Reading a minibinder interface through its substitutions

The target was a DUF3558 domain-containing protein from Actinoplanes: MRVRVITAALLIVLAGGCARGDVTTGAPAPVPARSGAPAPDVHDRWKSCDTAAPPSVDDWFTAGQDALGLPRLDDGFRPVAAIVCRVEMREVPGTGMVAIAEEVRADDLTALLSALRLPDEPATAEACTEELPLVPWLALVDRDGRWIRPGVPIDSCRKPRIEFRQAYGALVTTVVTSRRLPGR

The starting design was a 67-residue minibinder: MLITRREQRELERKLAELLREYVRDGNRFVTKTDSEGRNHFIKDTPDGTYYIVFDPYNWWGYRVRRR

This is the structural model for those sequences.
Amino acid sequence: MRVRVITAALLIVLAGGCARGDVTTGAPAPVPARSGAPAPDVHDRWKSCDTAAPPSVDDWFTAGQDALGLPRLDDGFRPVAAIVCRVEMREVPGTGMVAIAEEVRADDLTALLSALRLPDEPATAEACTEELPLVPWLALVDRDGRWIRPGVPIDSCRKPRIEFRQAYGALVTTVVTSRRLPGR
Amino acid sequence: MLITRREQRELERKLAELLREYVRDGNRFVTKTDSEGRNHFIKDTPDGTYYIVFDPYNWWGYRVRRR
């Protein structure tokens, strides 16, 4: 069954706009930097999303966010497939919102690997758009079944670079497993 | 519209909270789909009204604003 993941509207009625243009220097925690490690950690044989990234309805869209700080893909790892571990929210008539945990696989990585090798932009932006891209939980698997989580290249606002977002969206995927998570 | 990186992180945390709440009890949100297929969520909270737009054709992007 194909269902929409989530629906919403842009409706602007000004609320009590307590804008927090808080410019107190030094008050915000430092933005986490890219890991200094030269390459991603290489893990033993891939088994499943349930092992590597257990699904959670409470954290479903933040599970991949740490990839913005992980070490970047280098030439030492030779991936043959990508795996995405995701939780999709679907509206089911008569039931409401349900959570579907999926493991999906892509075998044509040409655009994705090109995007993953792009450099980070300098993180110098003073202001950023309100767009909040989700960062997928993404693994790359080599011929021997070993796997990594590659760092995702960032733009000047520490969001995924547009090239990565486009390459990820263009992946041709096959569902390996799909199951409904226990109800809430 | 442009926001600071601190405001962006605050919106990310709030988005997480609101979406977990929506999964638990979507009836507490005003929801609709616009003519372009984008999904809209509106939630009144004590610190303001949150407007969330999710594009199902670009599944990995939200625009979140507090008013």
């Amino acid at each position: 069954m194909r269902v929409r993941v989530i629906t919403a509207a842009l409706l602007i009625v000004l609320a009590g706009g307590c804008a927090r243009g808080d410019v107190t220097t030094g008050a915000p925690a430092p933005v986490p930097a890219r890991s200094g490690a030269p390459a991603p950690d290489v893990h033993d044989r891939w088994k499943s999303c349930d092992t590597a990234a257990p699904p959670s309805v409470d954290d479903w869209f933040t599970a991949g966010q740490d990839a913005l700080g992980l070490p970047r893909l280098d030439d030492g790892f030779r991936p043959v497939a990508a795996i995405v571990c995701r939780v999709e929210m679907r509206e089911v008539p008569g039931t409401g919102m349900v959570a579907i945990a999926e493991e999906v696989r892509a075998d044509d990585l040409t655009a994705l690997l090109s995007a993953l090798r792009l450099p980070d932009e300098p993180a110098t932006a003073e202001a950023c758009t309100e767009e909040l891209p989700l960062v997928p939980w993404l693994a790359l698997v080599d011929r021997d079944g070993r796997w990594i989580r590659p760092g995702v290249p960032i733009d000047s606002c520490r969001k995924p670079r547009i090239e990565f977002r486009q390459a990820y969206g263009a992946l041709v995927t096959t569902v390996v497993t799909s199951r409904r998570l226990p109800g809430r | 519209m442009l926001i600071t990186r601190r405001e962006q992180r605050e919106l990310e945390r709030k988005l997480a909270e609101l979406l977990r709440e929506y999964v638990r009890d979507g009836n507490r949100f005003v929801t609709k789909t616009d003519s372009e297929g984008r999904n809209h969520f509106i939630k009144d909270t004590p610190d303001g009204t949150y407007y969330i737009v999710f594009d199902p054709y670009n599944w990995w992007g939200y625009r979140v604003r507090r008013r």

The site included a target strand at A127 to T129, an adjoining loop carrying E130, E131, L132 and L134, and a nonpolar patch of F61, M89 and M97 near the acidic D58 and D59. The binder met it with a short N-terminal strand, a helix and part of a sheet. All structures and effects on binding here were computed, not measured, with each outcome reflecting how a prediction model rated the interface.

The first mutant, I3A/R67M, was compared with the starting design, the initial incumbent. Binder I3 had paired its backbone with target C128 and rested on E130, while binder R67 had no regular partner. The mutant scored below the incumbent and could not be placed reliably. Alanine favors strands less than isoleucine and may have loosened the pairing, though neither substitution was tested alone.

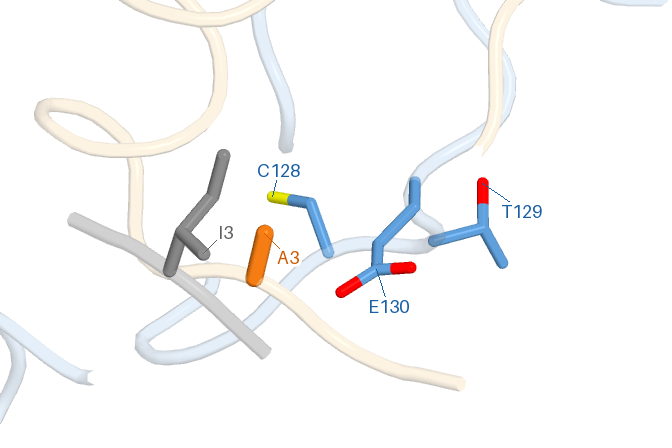
I3A is shown with the old side chain in gray, the new one in orange, and target C128, T129 and E130 in blue. Dashes in these pictures mark polar contacts in a single prediction; the text follows the consensus of the predictions, so the two can differ.

R6N/R67K replaced a helix arginine and the terminal arginine, neither in consistent contact with the target. Predicted binding was essentially unchanged, and the incumbent stayed. The binder shifted, but the new residues also found no partner, which probably explained the tolerance.

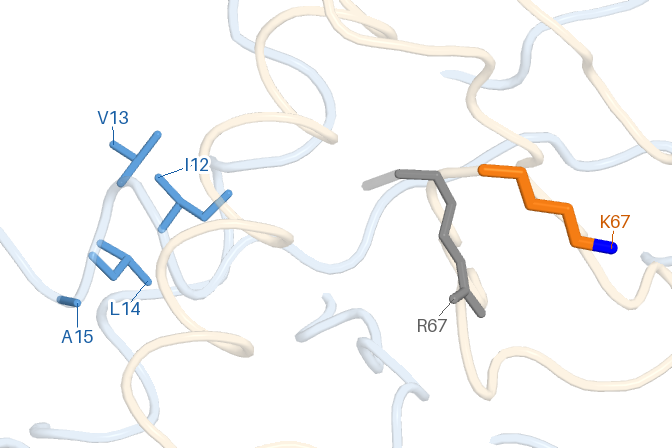
R67K is shown with target I12, V13, L14 and A15.

In M1H/A16V, the terminal methionine had lain against target E130, and the helix alanine against target F61. The pair scored about level with the incumbent and was not kept. In a shifted pose, binder H1 added a hydrogen bond to target E130, while V16 only grazed target T62. A gain and a loss may have cancelled.

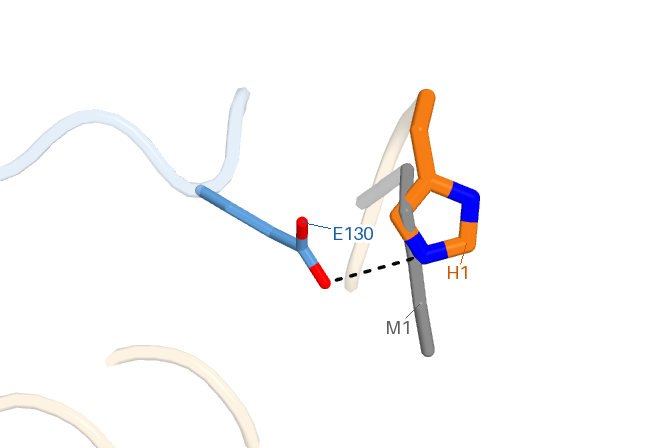
M1H appears with target E130.

A16E/F54R/W60S changed the helix alanine beside target F61 and two sheet residues. Binder F54 had touched target V5 and I6; binder W60 had covered target P133, L134, P160 and R165, with a backbone bond to L134. This mutant was predicted to bind worse, and its placement was uncertain. Losing the broad tryptophan ring was a plausible cause, but could not be separated from the new charges.

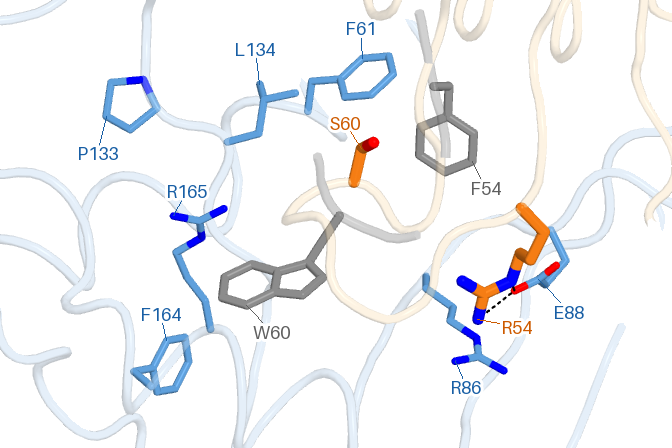
W60S and F54R are drawn with target residues including F61, E88, P133 and L134.

W59Y altered a strand tryptophan that had leaned on target Y168. The model rated it about the same, so the tryptophan remained. The pose moved, with binder Y59 meeting target R165 and Q166 and the backbone of binder N58 bonding to R165. Either aromatic ring seemed adequate.

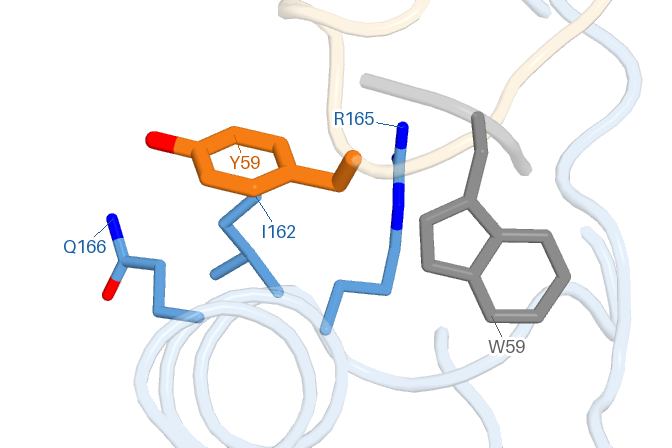
W59Y is shown with target I162, R165 and Q166, the old binder overlaid on the new pose.

Next came Y22M/R24D/K32L. On the binder helix, Y22 had touched target M97 and R24 had sat near the similarly charged target R184; K32, in a strand, had no lasting contact. By the model, the mutant was less likely to bind. No dependable pose emerged. Any relief of charge repulsion was apparently outweighed, perhaps by loss of the ring or by bringing aspartate near target D58.

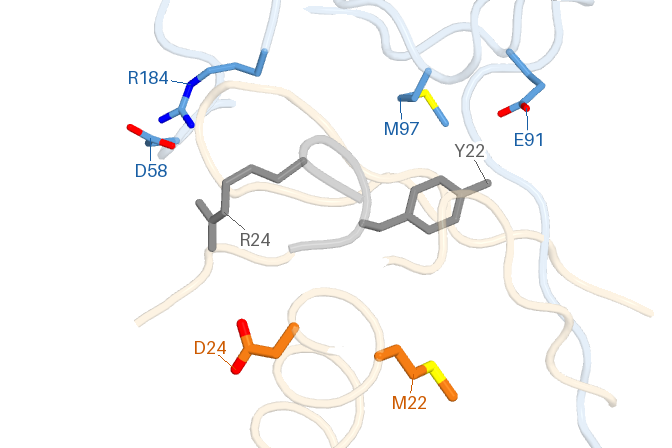
Y22M and R24D are overlaid on the earlier pose, with target D58, M97 and R184.

R5A/E7D/Y22N shortened three helix side chains. Binder R5 had bonded to the backbone of target A123 and touched C157, binder E7 had brushed target R20, and binder Y22 had met target M97. The mutant scored below the incumbent, with no trustworthy placement. Reduced reach at position 5 or reduced nonpolar surface at 22 could have contributed.

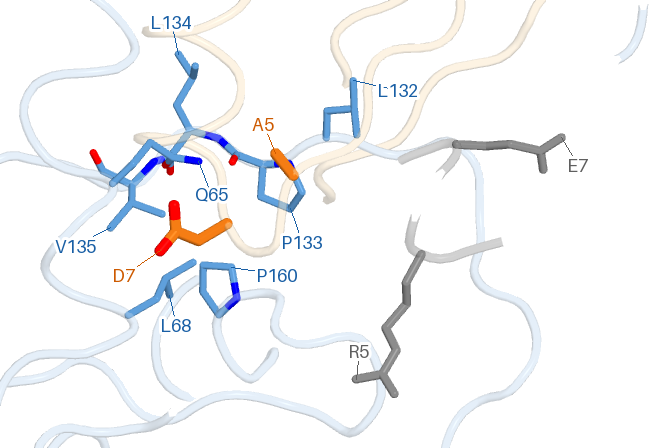
R5A and E7D are overlaid on the earlier pose, with target residues including Q65, L132 and L134.

H40E changed a strand residue without a stable target contact. It made no appreciable difference to predicted binding and was dropped. The glutamate also stayed unengaged, suggesting a permissive position, although a shift brought binder V23 against target W60.

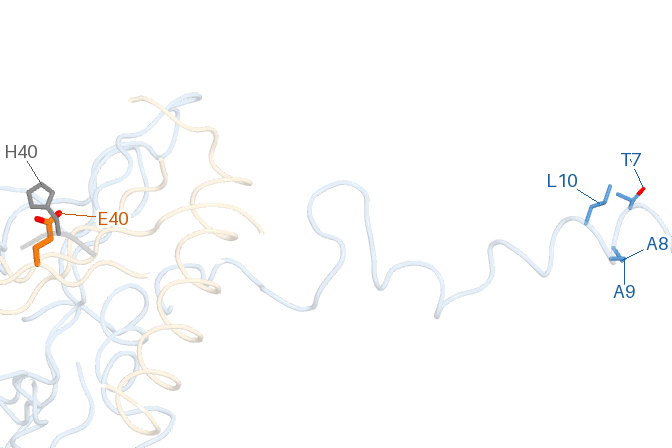
H40E appears with target T7, A8, A9 and L10.

G26P replaced a glycine in the loop after the helix, where it had no consistent partner. The mutant scored far above the incumbent and took its place. The pose shifted, and P26 settled on target M89 and M97. Binder M1 gained a backbone bond to target E130, while binder W60 lost its bond to target L134. Proline probably both stiffened the loop and offered the methionines a nonpolar ring.

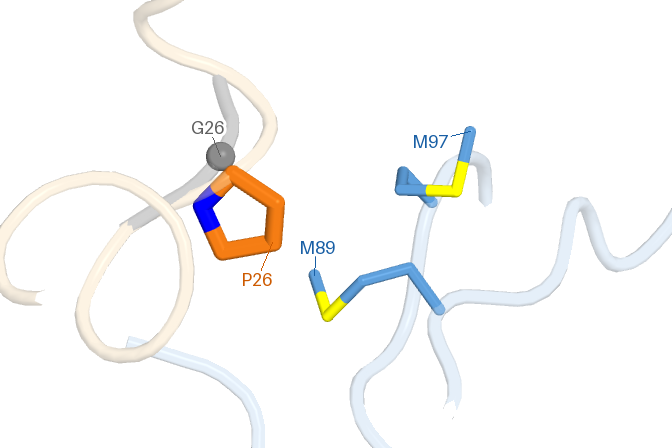
G26P is shown with target M89 and M97, the old binder overlaid on the new pose.

In R6N/L15I/R63E, binder R6 had been free of the target, helix residue L15 had contacted target L132 and L134, and strand residue R63 had skimmed target E130 and E131. Binding was predicted to worsen. None of the new residues held a contact, the binder moved, and its Y62 lost a backbone bond to target L132. Since R6N had been tolerated earlier, the likelier causes were isoleucine's different branching or glutamate facing an acidic loop.

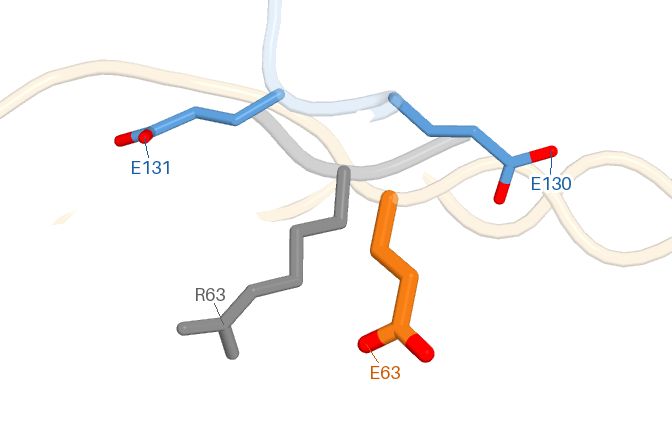
R63E is drawn with target E130 and E131.

R65Y exchanged a strand arginine that had formed a salt bridge with target E130. It scored on a par with the incumbent and was not adopted. The tyrosine found no steady partner, and binder E12 left target L132. The bridge apparently contributed little, as often happens when water competes for charged groups.

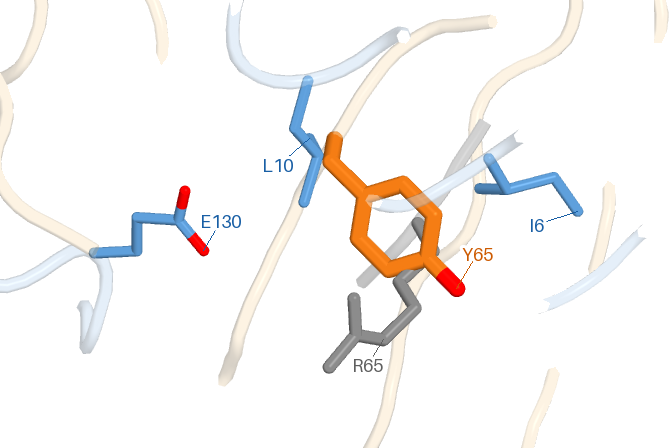
R65Y appears with target I6, L10 and E130.

R20M/R24K/N27Y spanned the helix end and following loop. Both arginines had touched target D58, binder R20 had formed a salt bridge with target D59, and binder N27 had bonded to the backbone of target M97. The model judged this mutant far less likely to bind and could not settle its position. Disrupted polar contacts were a reasonable explanation, though no substitution could be singled out.

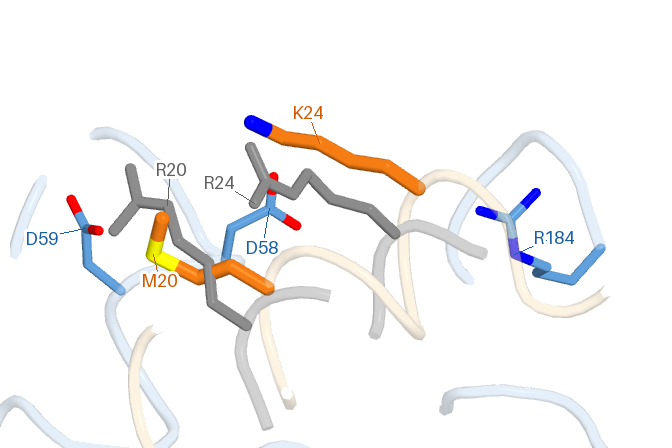
R20M and R24K are shown with target D58, D59 and R184.

N39L/F54R/N58G altered two sheet residues with no persistent contacts in the incumbent, plus a loop asparagine that had grazed target R165. It was predicted to bind better and became the incumbent. In a shifted pose, R54 formed a salt bridge with target E88, G58 brushed target Y168, and L39 remained unengaged. The bridge may have helped, but credit belonged to the set: F54R had also appeared in a lower-scoring combination.

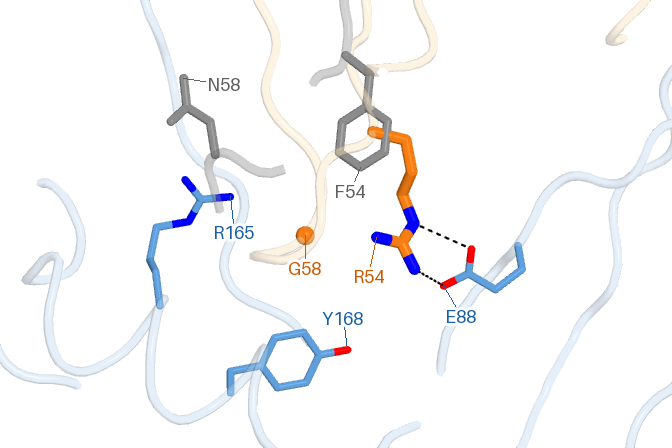
F54R and N58G are drawn with target E88, R165 and Y168.

In M1N/P26S, the methionine had lightly touched target C128 to E130, and the proline had rested on target M97. The pair scored below the incumbent. Binder N1 lay against target E130, but S26 merely skimmed target R184, and binder N27 lost both its bond and its packing with target M97. This fitted the idea that proline positioned its neighbor, although M1N might also have mattered.

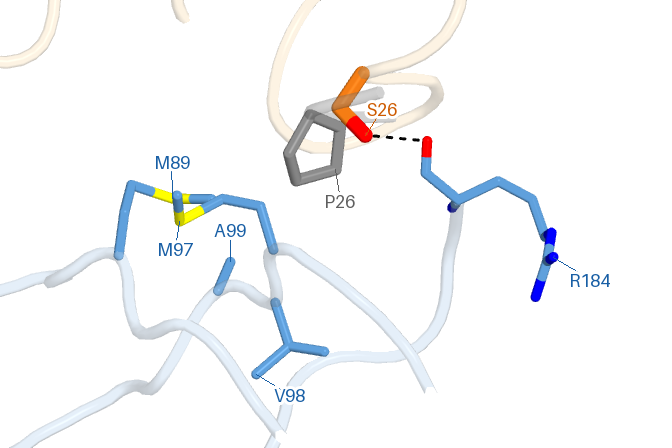
P26S appears with target M89, M97, V98, A99 and R184.

L2F/R5Y introduced aromatic rings near the N-terminus. Binder L2 had lain along target A127 to T129; binder R5 had bonded to the backbones of target A125 and S156, close to the positive R158. Predicted binding held roughly steady, and the incumbent remained. F2 kept the leucine's partners, while Y5 leaned on target R158, perhaps trading hydrogen bonds for packing and less repulsion.

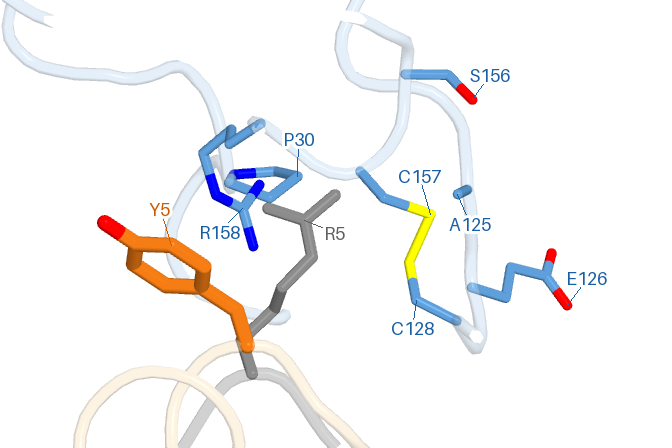
R5Y is shown with target residues including A125, S156, C157 and R158.

Y22L/R63L replaced the helix tyrosine, by then against target F61 and M89, and the strand arginine at the fringe of target E130. The mutant scored above the incumbent and succeeded it. Both leucines kept those partners, and binder E12 lost a hydrogen bond to target Q65, so the contacts did not explain the gain. Leucine may simply have fitted the nonpolar patch better, but neither change was isolated.

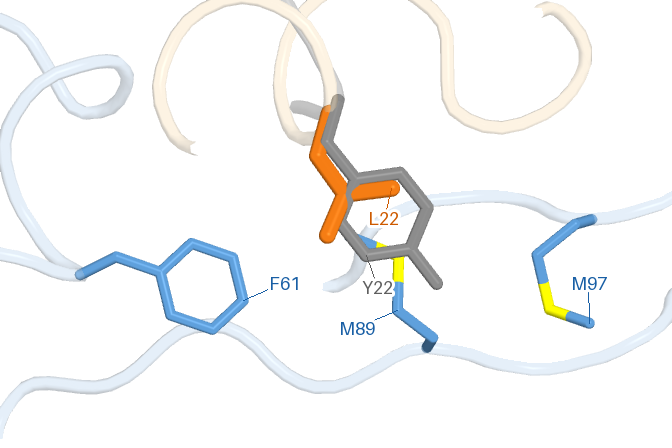
Y22L is drawn with target F61, M89 and M97.

L2R/L15G/L39I changed three binder leucines: L2 along target A127 to T129, L15 against target L132, and L39 at the edge of target M89 and M97. By the model, binding became less likely. R2 retained only target A127, bonding to its backbone, and G15 and I39 held no contacts. Binder Q8 and L11 also left target L132, and binder M1 lost its backbone bond to target E130. Glycine plausibly removed packing and weakened the helix, though the other changes could have contributed.

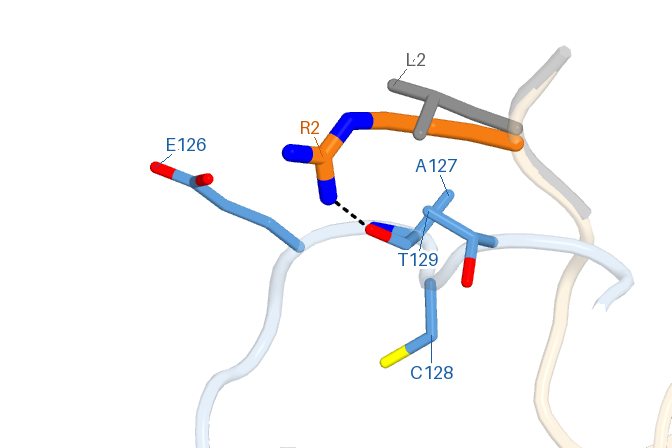
L2R appears with target E126, A127, C128 and T129.

R20Y/L22Q altered the helix where arginine had touched target D58 and leucine had touched target F61 and M89. It was predicted to bind worse. The new residues kept the same partners, but binder V23 lost target V87. A polar amide on a nonpolar patch, or the loss of positive charge beside an acidic one, could have been responsible.

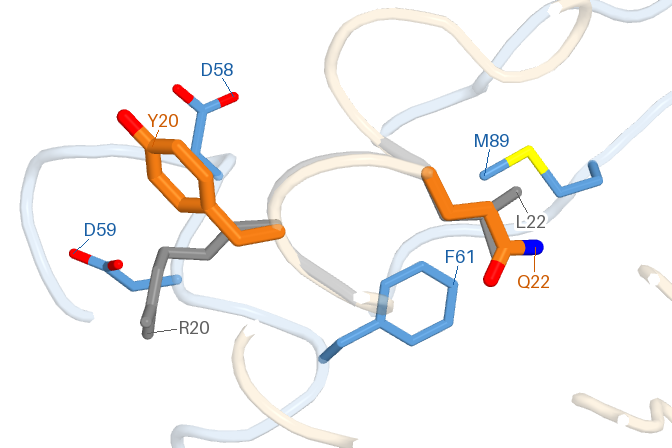
L22Q and R20Y are shown with target D58, D59, F61 and M89.

The best design overall carried Y22L/G26P/N39L/F54R/N58G/R63L and scored far above the start, with a confidently predicted interface: MLITRREQRELERKLAELLRELVRDPNRFVTKTDSEGRLHFIKDTPDGTYYIVRDPYGWWGYLVRRR

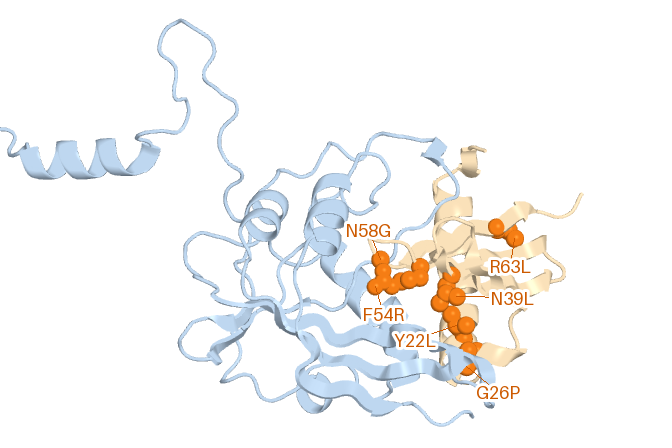
The whole final complex shows the target in pale blue, the binder in pale orange, and side chains that differ from the start as orange spheres.

For this target, the predictions favored backbone pairing supported by nonpolar packing. Binder M1 and I3 paired with target E130 and C128, and binder W59 and G61 with target L134 and L132. Leucine or phenylalanine suited binder position 2, leucine at 15 covered target L132, and tryptophans at 59 and 60 supplied broad surfaces. The target's F61, M89 and M97 patch was best served by nonpolar binder residues, including L19, L22, V23 and especially P26, the only substitution to give a large predicted gain alone.

Around that core, the model preferred designs with binder R20 and R24 near target D58, R54 near target E88, and N27 bonding to the backbone of target M97. Binder positions 40 and 65 tolerated the changes tried. The predictions argued against small side chains at binder positions 3, 15 and 60, polar ones at 22 and 26, and acidic ones facing the target's acidic patches, although each of these cautions came from mutants with several substitutions.